Substitutions in a minibinder against a Rhodobacterales Hpt domain protein

An exposed leucine, set among acidic residues on a helical face, marks the binding site on the target, an Hpt domain protein from Rhodobacterales. The binder is a helical miniprotein of 92 residues. Every structure described here is a prediction, and every binding outcome is computed from those structures, with nothing measured.

Target sequence: MNRTFPIESALIAALDAGDFVRRHGNSLSELLHMIAGDCGLDLYCEAERLLDGLSPDPVGVGRAVREMRDLLADADAPADRYAAALRWHGARLTDLASRLPA

Starting binder sequence: PTFEEQVAALKEDAATLRAKIQAVKKATDEAELKALVKTLKADFDKFQAKADKLISEIAKDGKQPALGEELGELYFSVSLKYVAVLIEVRRR

Co-folded model of the target and the binder:
């Protein structure tokens, strides 16, 4: 077992979180705003800032990812068209969170 | 009013919202920006409430699924621009 694997894995997960936000940020920010209004957007903007650059801090990223996950997990879908999006984004954030340091 | 008439009214509301979004993007005065954002948020909340209700009514009626899809696409296009401008304001 390579002792540096967990550190490299955490950095890869932080970069994957950045890729997720770049690709799905429009839908993610819309969901967070729908659920928590300005508080949701503040959280999204902080997460986006932490993910900016080539060497994101996995601890800070992990905190932001878990906060977004928790907001989505508490949500009731306001209409059926959002329920699948909430589950999909929630699952992706949960997977990312599991790979990031606490 | 018919479902088609209500969708047409929402298209007019959407055009107004898009114009207000552009006004927020162009605003450089802090007091003007704050006032424009406040008005935009109020107008979007009204638009969202009307769109959600009408989408539900068209779906329950079941006779015009294409109209419901059109309205959902209209709503989504406005919602994306609206959220994007709120994020842009936060970046300033």
């Amino acid at each position: 077992m390579n002792r540096t694997f967990p550190i490299e894995s955490a950095l890869i997960a932080a970069l994957d979180a950045g890729d997720f936000v770049r690709r799905h940020g429009n839908s993610l920010s819309e969901l967070l705003h729908m659920i928590a209004g300005d508080c949701g957007l503040d959280l999204y903007c902080e997460a986006e800032r932490l993910l900016d650059g080539l060497s994101p801090d996995p601890v800070g990223v992990g905190r932001a990812v878990r906060e977004m996950r928790d907001l989505l997990a508490d949500a009731d879908a306001p209409a059926d068209r959002y329920a699948a999006a909430l589950r999909w984004h929630g699952a992706r954030l949960t997977d990312l969170a599991s790979r990031l340091p606490a | 009013p018919t479902f088609e008439e209500q969708v047409a009214a929402l298209k007019e509301d959407a055009a107004t919202l898009r114009a207000k979004i552009q006004a927020v993007k162009k605003a450089t005065d802090e007091a003007e920006l704050k006032a424009l954002v406040k008005t935009l948020k109020a107008d979007f909340d009204k638009f969202q409430a009307k769109a959600d209700k009408l989408i539900s009514e068209i779906a329950k009626d079941g006779k015009q699924p294409a109209l419901g899809e059109e309205l959902g696409e209209l709503y989504f296009s406005v919602s994306l621009k609206y959220v994007a401008v709120l994020i842009e304001v936060r970046r300033r």

Each round makes one substitution in the parent, meaning the best design so far. A substitution is carried forward only where this is stated.

Round 1. L86H lowers computed binding. Binder L86, in helix 3, rests against the exposed leucine, target L41, and with histidine the complex is no longer predicted with confidence. A polar ring is probably a poor partner for this nonpolar spot.

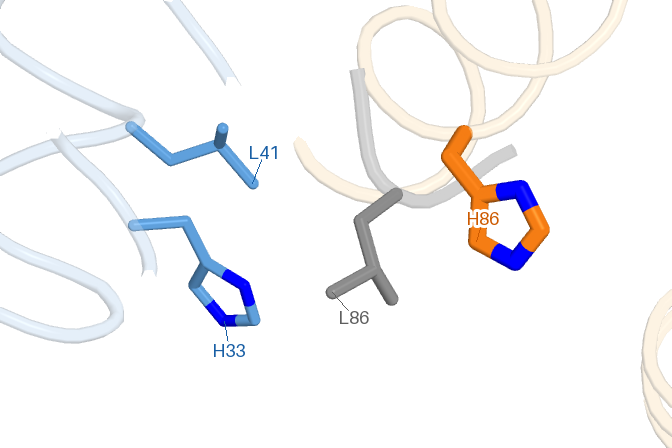
L86H near target H33 and L41, with the old side chain in gray, the new one in orange and target residues in blue. Dashes in these pictures mark polar contacts in a single prediction; the text counts only contacts that most of the models share.

Round 2. I55L leaves computed binding about level. Binder I55, in helix 2, only grazes target R81, whereas leucine lies against it. The closer contact brings no evident benefit, and the parent keeps isoleucine.

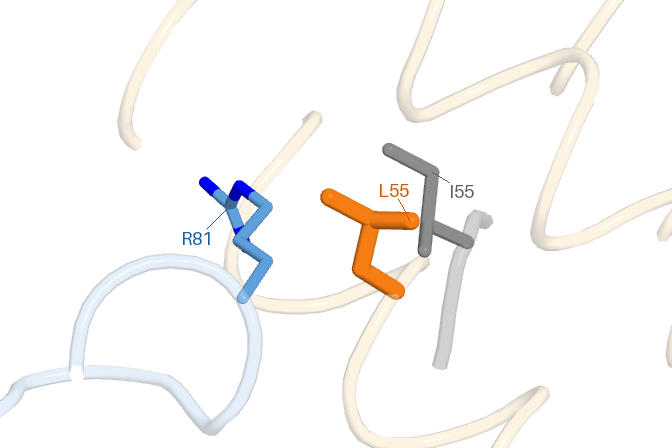
I55L beside target R81.

Round 3. With L86Q, computed binding goes down. An amide replaces the hydrocarbon that meets target L41, and no reliable bound arrangement emerges. As with histidine, the likely cost is the loss of a fit between two leucines.

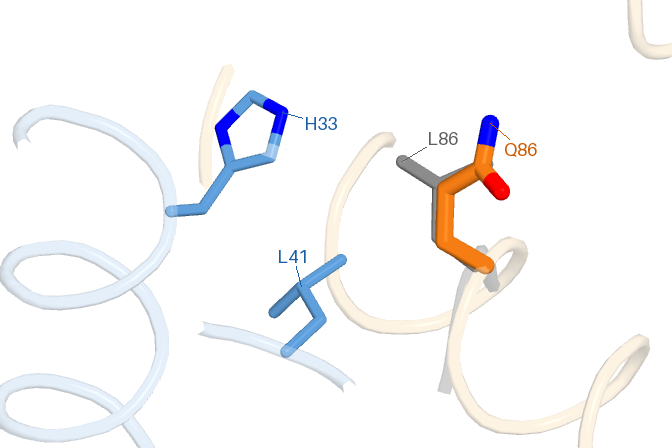
L86Q with target H33 and L41.

Round 4. R91P reduces computed binding. Binder R91, near the end of helix 3, forms a salt bridge with target E48, while the variant's placement is uncertain. Proline removes the positive charge and may also distort the last helical turn.

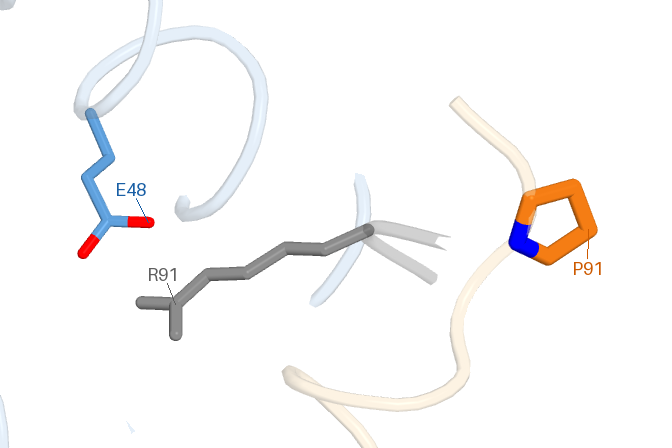
R91P overlaid on the parent's pose, beside target E48.

Round 5. F76Q sends computed binding sharply up. In helix 3, binder F76 presses an aromatic ring against the acidic target E30. Glutamine forms a hydrogen bond with that residue instead, and binder L80 now reaches E30 as well. A slimmer, flexible side chain plausibly suits this charged surface better than the ring does. The variant becomes the parent.

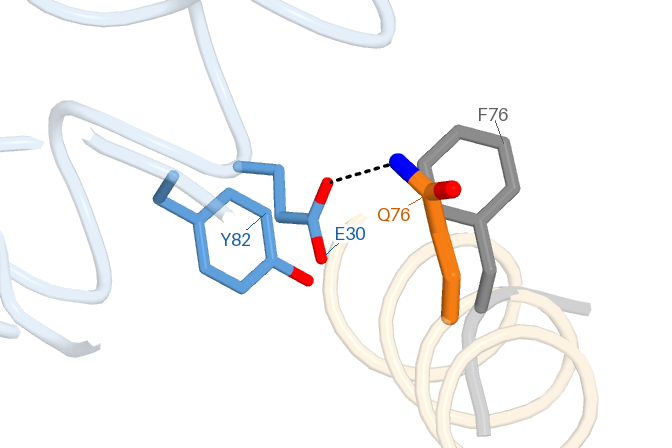
F76Q with target E30 and Y82.

Round 6. Computed binding falls steeply with Y82H. Binder Y82, in helix 3, lies against target H33, and the histidine variant cannot be placed with confidence. The smaller, more polar ring may fail to cover H33 as tyrosine does.

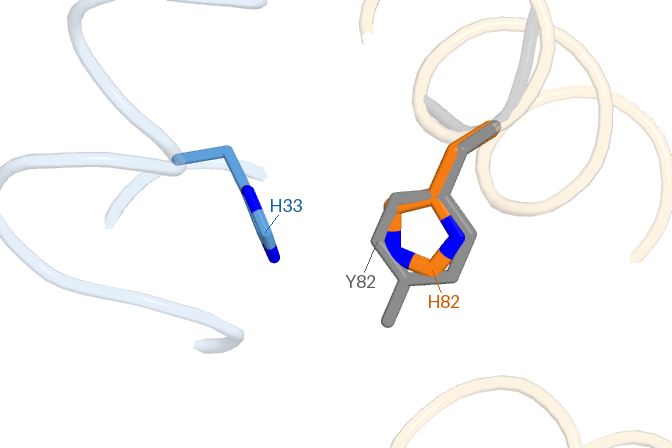
Binder Y82H overlaid on the parent's pose, next to target H33.

Round 7. L86V causes a large drop in computed binding. The parent's contact with target L41 gives way to an uncertain complex. Valine is nonpolar but shorter than leucine, which suggests that hydrophobicity is not enough without the reach.

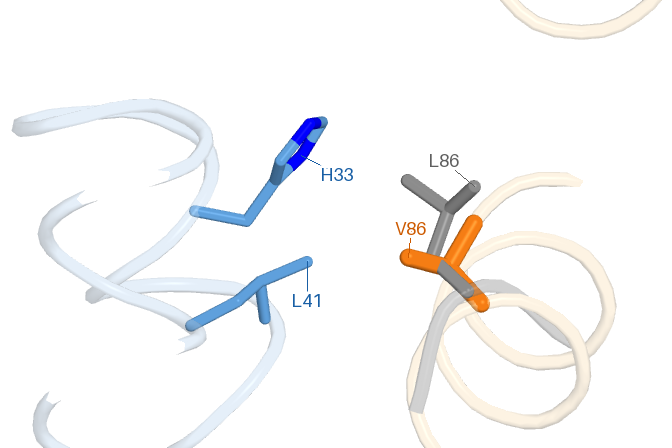
L86V near target H33 and L41.

Round 8. Q76H takes computed binding far down. The parent's glutamine is hydrogen-bonded to target E30, but histidine gives no dependable model of the complex. Histidine can also donate a hydrogen bond, so the trouble may lie in its rigid ring, a feature shared with the original phenylalanine.

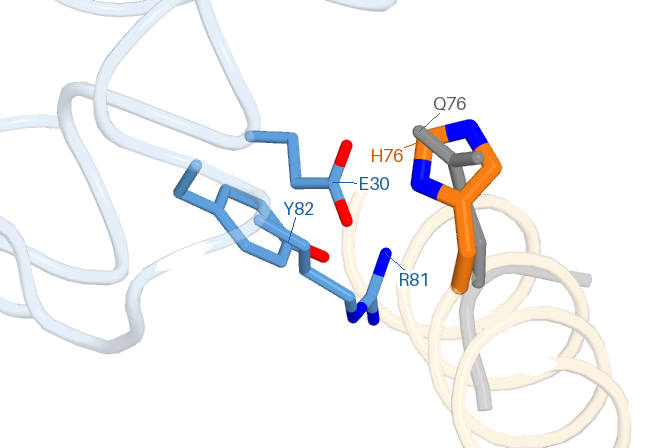
Q76H among target E30, R81 and Y82.

Round 9. Computed binding is essentially unchanged by Q76L. Leucine gives up the hydrogen bond and only brushes target E30 and Y82. That bond therefore seems dispensable, and the gain in round 5 may owe more to removing the ring. Glutamine stays in the parent.

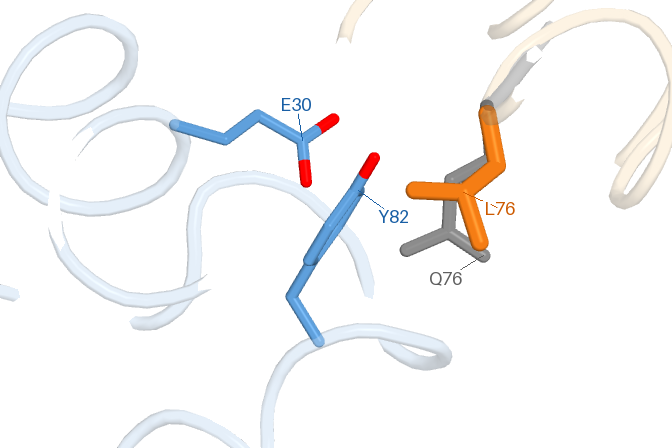
Q76L with target E30 and Y82.

Round 10. I55Y brings computed binding down. Tyrosine settles against target R81, which isoleucine hardly reaches. The contacts do not explain the decline, though neither substitution at this position profits from a closer approach to R81.

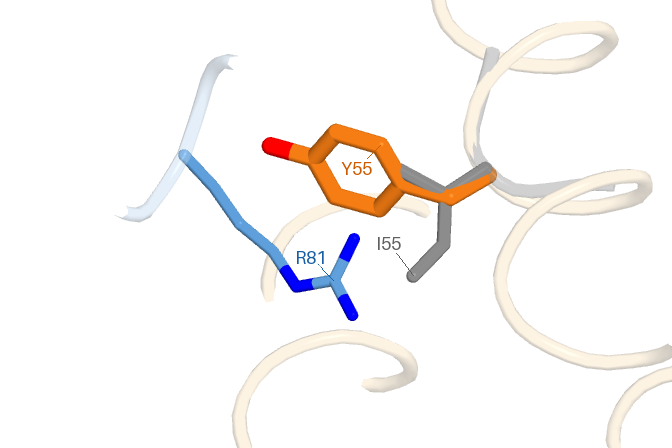
I55Y beside target R81.

Round 11. With I87W, computed binding drops sharply. Binder I87, in helix 3, nestles against target L41, Y44 and C45, and the tryptophan variant has no well-defined position on the target. The double ring is probably too bulky for this hydrophobic patch.

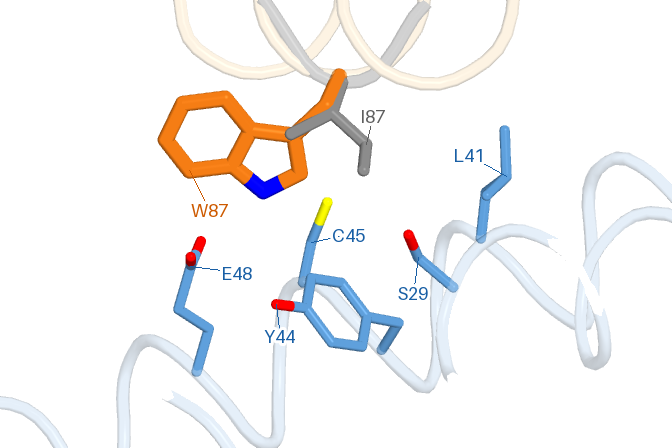
I87W overlaid on the parent's pose, with target S29, L41, Y44, C45 and E48.

Round 12. R91A greatly lowers computed binding. Alanine cannot form the salt bridge to target E48, and the predicted complex becomes unreliable. Because alanine suits a helix, this result points to the missing arginine side chain, a loss that the proline variant shares.

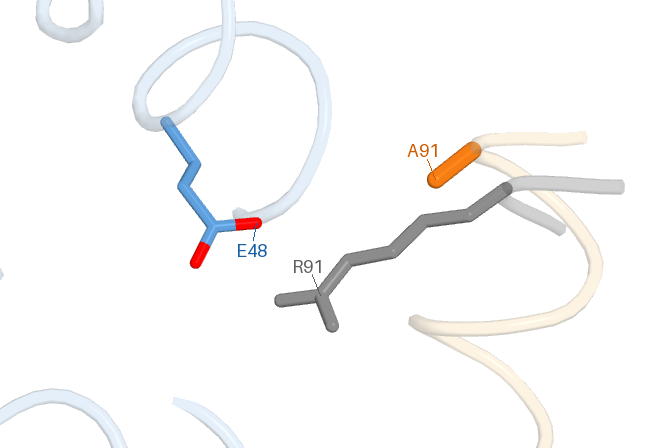
R91A beside target E48.

Round 13. Computed binding goes far down with L86I. No convincing arrangement replaces the one in which leucine meets target L41. Isoleucine has the same size but branches closer to the backbone, so the position appears sensitive to shape as well as to polarity and length.

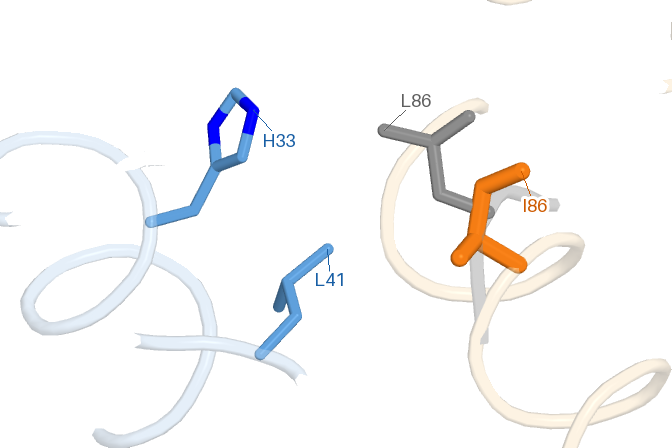
L86I near target H33 and L41.

Round 14. R90E produces a steep fall in computed binding. Binder R90, in helix 3, forms salt bridges with target D38 and D42 and lies along target L41 and C45. With glutamate, the binder's placement is in doubt, presumably because a negative charge now faces those acids.

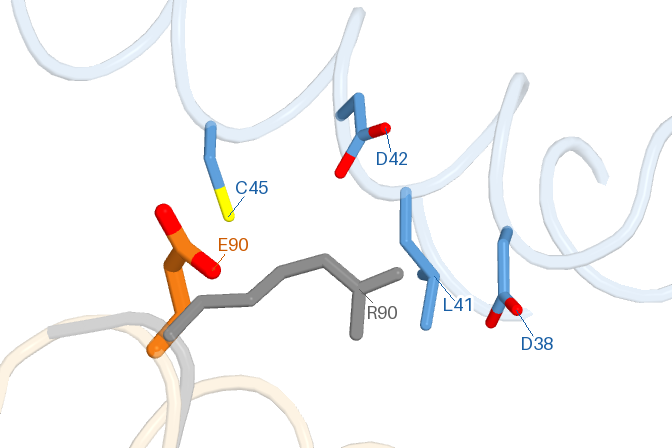
R90E overlaid on the parent's pose, with target D38, L41, D42 and C45.

Round 15. I87N cuts computed binding heavily. A small amide replaces the hydrocarbon against target L41, Y44 and C45, and the prediction loses confidence. Together with the tryptophan result, this suggests a need for a nonpolar side chain of moderate size.

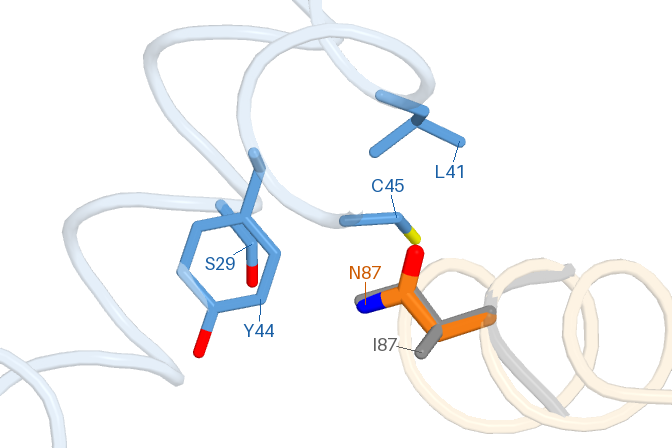
I87N overlaid on the parent's pose, with target S29, L41, Y44 and C45.

Round 16. Q76G moves computed binding down by a wide margin. The side chain that bonds to target E30 is gone, and the bound arrangement is unresolved. Since leucine does without that bond, the likelier causes are lost side-chain volume and glycine's tendency to loosen a helix.

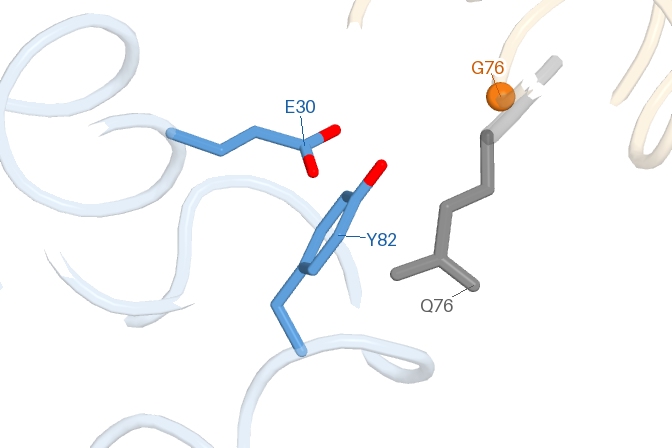
Q76G with target E30 and Y82.

Round 17. With S56K, computed binding goes up. Neither serine nor lysine at this helix 2 position keeps a consistent contact with the target. Elsewhere, the model loses the hydrogen bond from binder Q76 to target E30 and the contact of binder L80 with target N26, so the contacts do not account for the gain. Lysine may stabilize the helix or complement the acidic site from a distance. S56K joins F76Q in the parent.

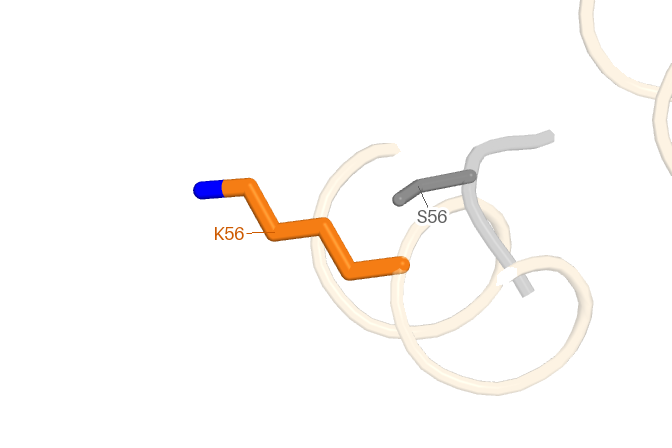
S56K, with no target residue near enough to be drawn.

Round 18. R90G sharply reduces computed binding. Glycine can supply neither the salt bridges to target D38 and D42 nor the contact with target L41 and C45, and no trustworthy complex results. Removing arginine is thus costly even without a charge reversal, although a more flexible helix may contribute.

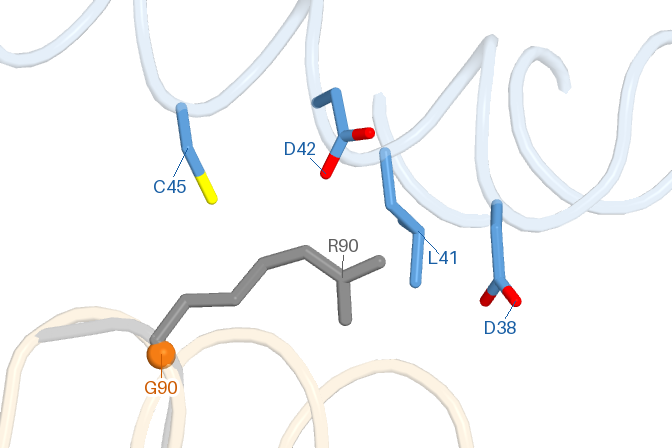
R90G overlaid on the parent's pose, with target D38, L41, D42 and C45.

Round 19. D52L raises computed binding. Binder D52, in helix 2, pairs with target R81 in the starting design but has no lasting target contact in the current parent. Leucine rests against target M34. Binder F44 also gains contact with target H33 and binder L80 returns to target N26, while binder Q76 loses contact with target Y82. Giving the methionine a nonpolar partner probably helps seat helix 2. The substitution is kept.

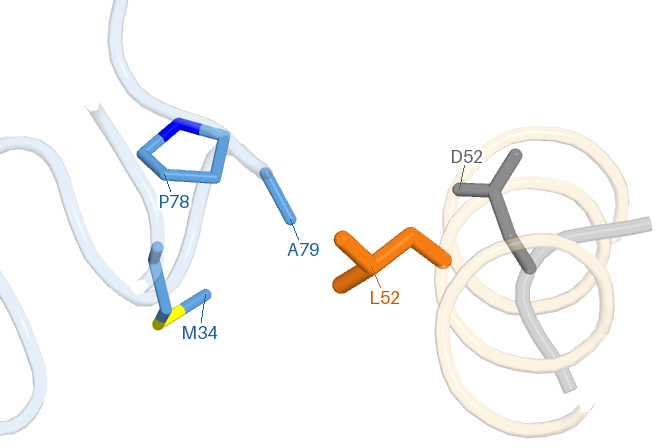
D52L near target M34, P78 and A79.

The best design overall carries D52L, S56K and F76Q. Its computed binding is far above that of the start, and its interface is predicted with confidence.

Final binder sequence: PTFEEQVAALKEDAATLRAKIQAVKKATDEAELKALVKTLKADFDKFQAKALKLIKEIAKDGKQPALGEELGELYQSVSLKYVAVLIEVRRR

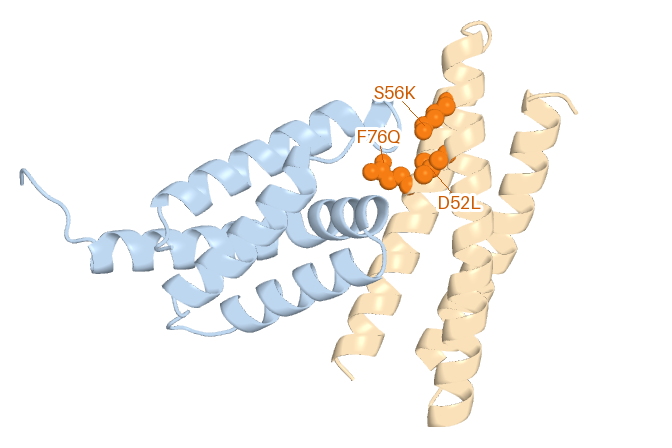
The whole final complex, with the target in pale blue, the binder in pale orange and side chains that differ from the start as orange spheres.

Against this target, the predictions favor a closely fitted nonpolar center on helix 3 with positive charges beside it. Binder L86 meets target L41 and does better than every replacement tried, while binder I87 supplies a medium-sized hydrophobic side chain for target L41, Y44 and C45. Binder Y82 covers target H33. Arginines at binder positions 90 and 91 match the target's acids, the first pairing with D38 and D42 and the second with E48.

Opposite target E30, binder position 76 does best with a medium-sized, nonaromatic side chain. Glutamine is hydrogen-bonded there in the final model, but leucine does about as well when tried. On helix 2, the predictions prefer leucine at 52, against target M34, and lysine at 56, for reasons that remain unclear. Other modelled contacts are untested by substitution, including binder K41 with target D38, binder E69 with target R81, and binder V83 with target S29, E30 and H33.

The predictions disfavor polar or beta-branched residues at binder position 86, a very bulky or polar residue at 87, histidine at 82, tyrosine at 55, aromatic rings or glycine at 76, and the loss of arginine at either 90 or 91.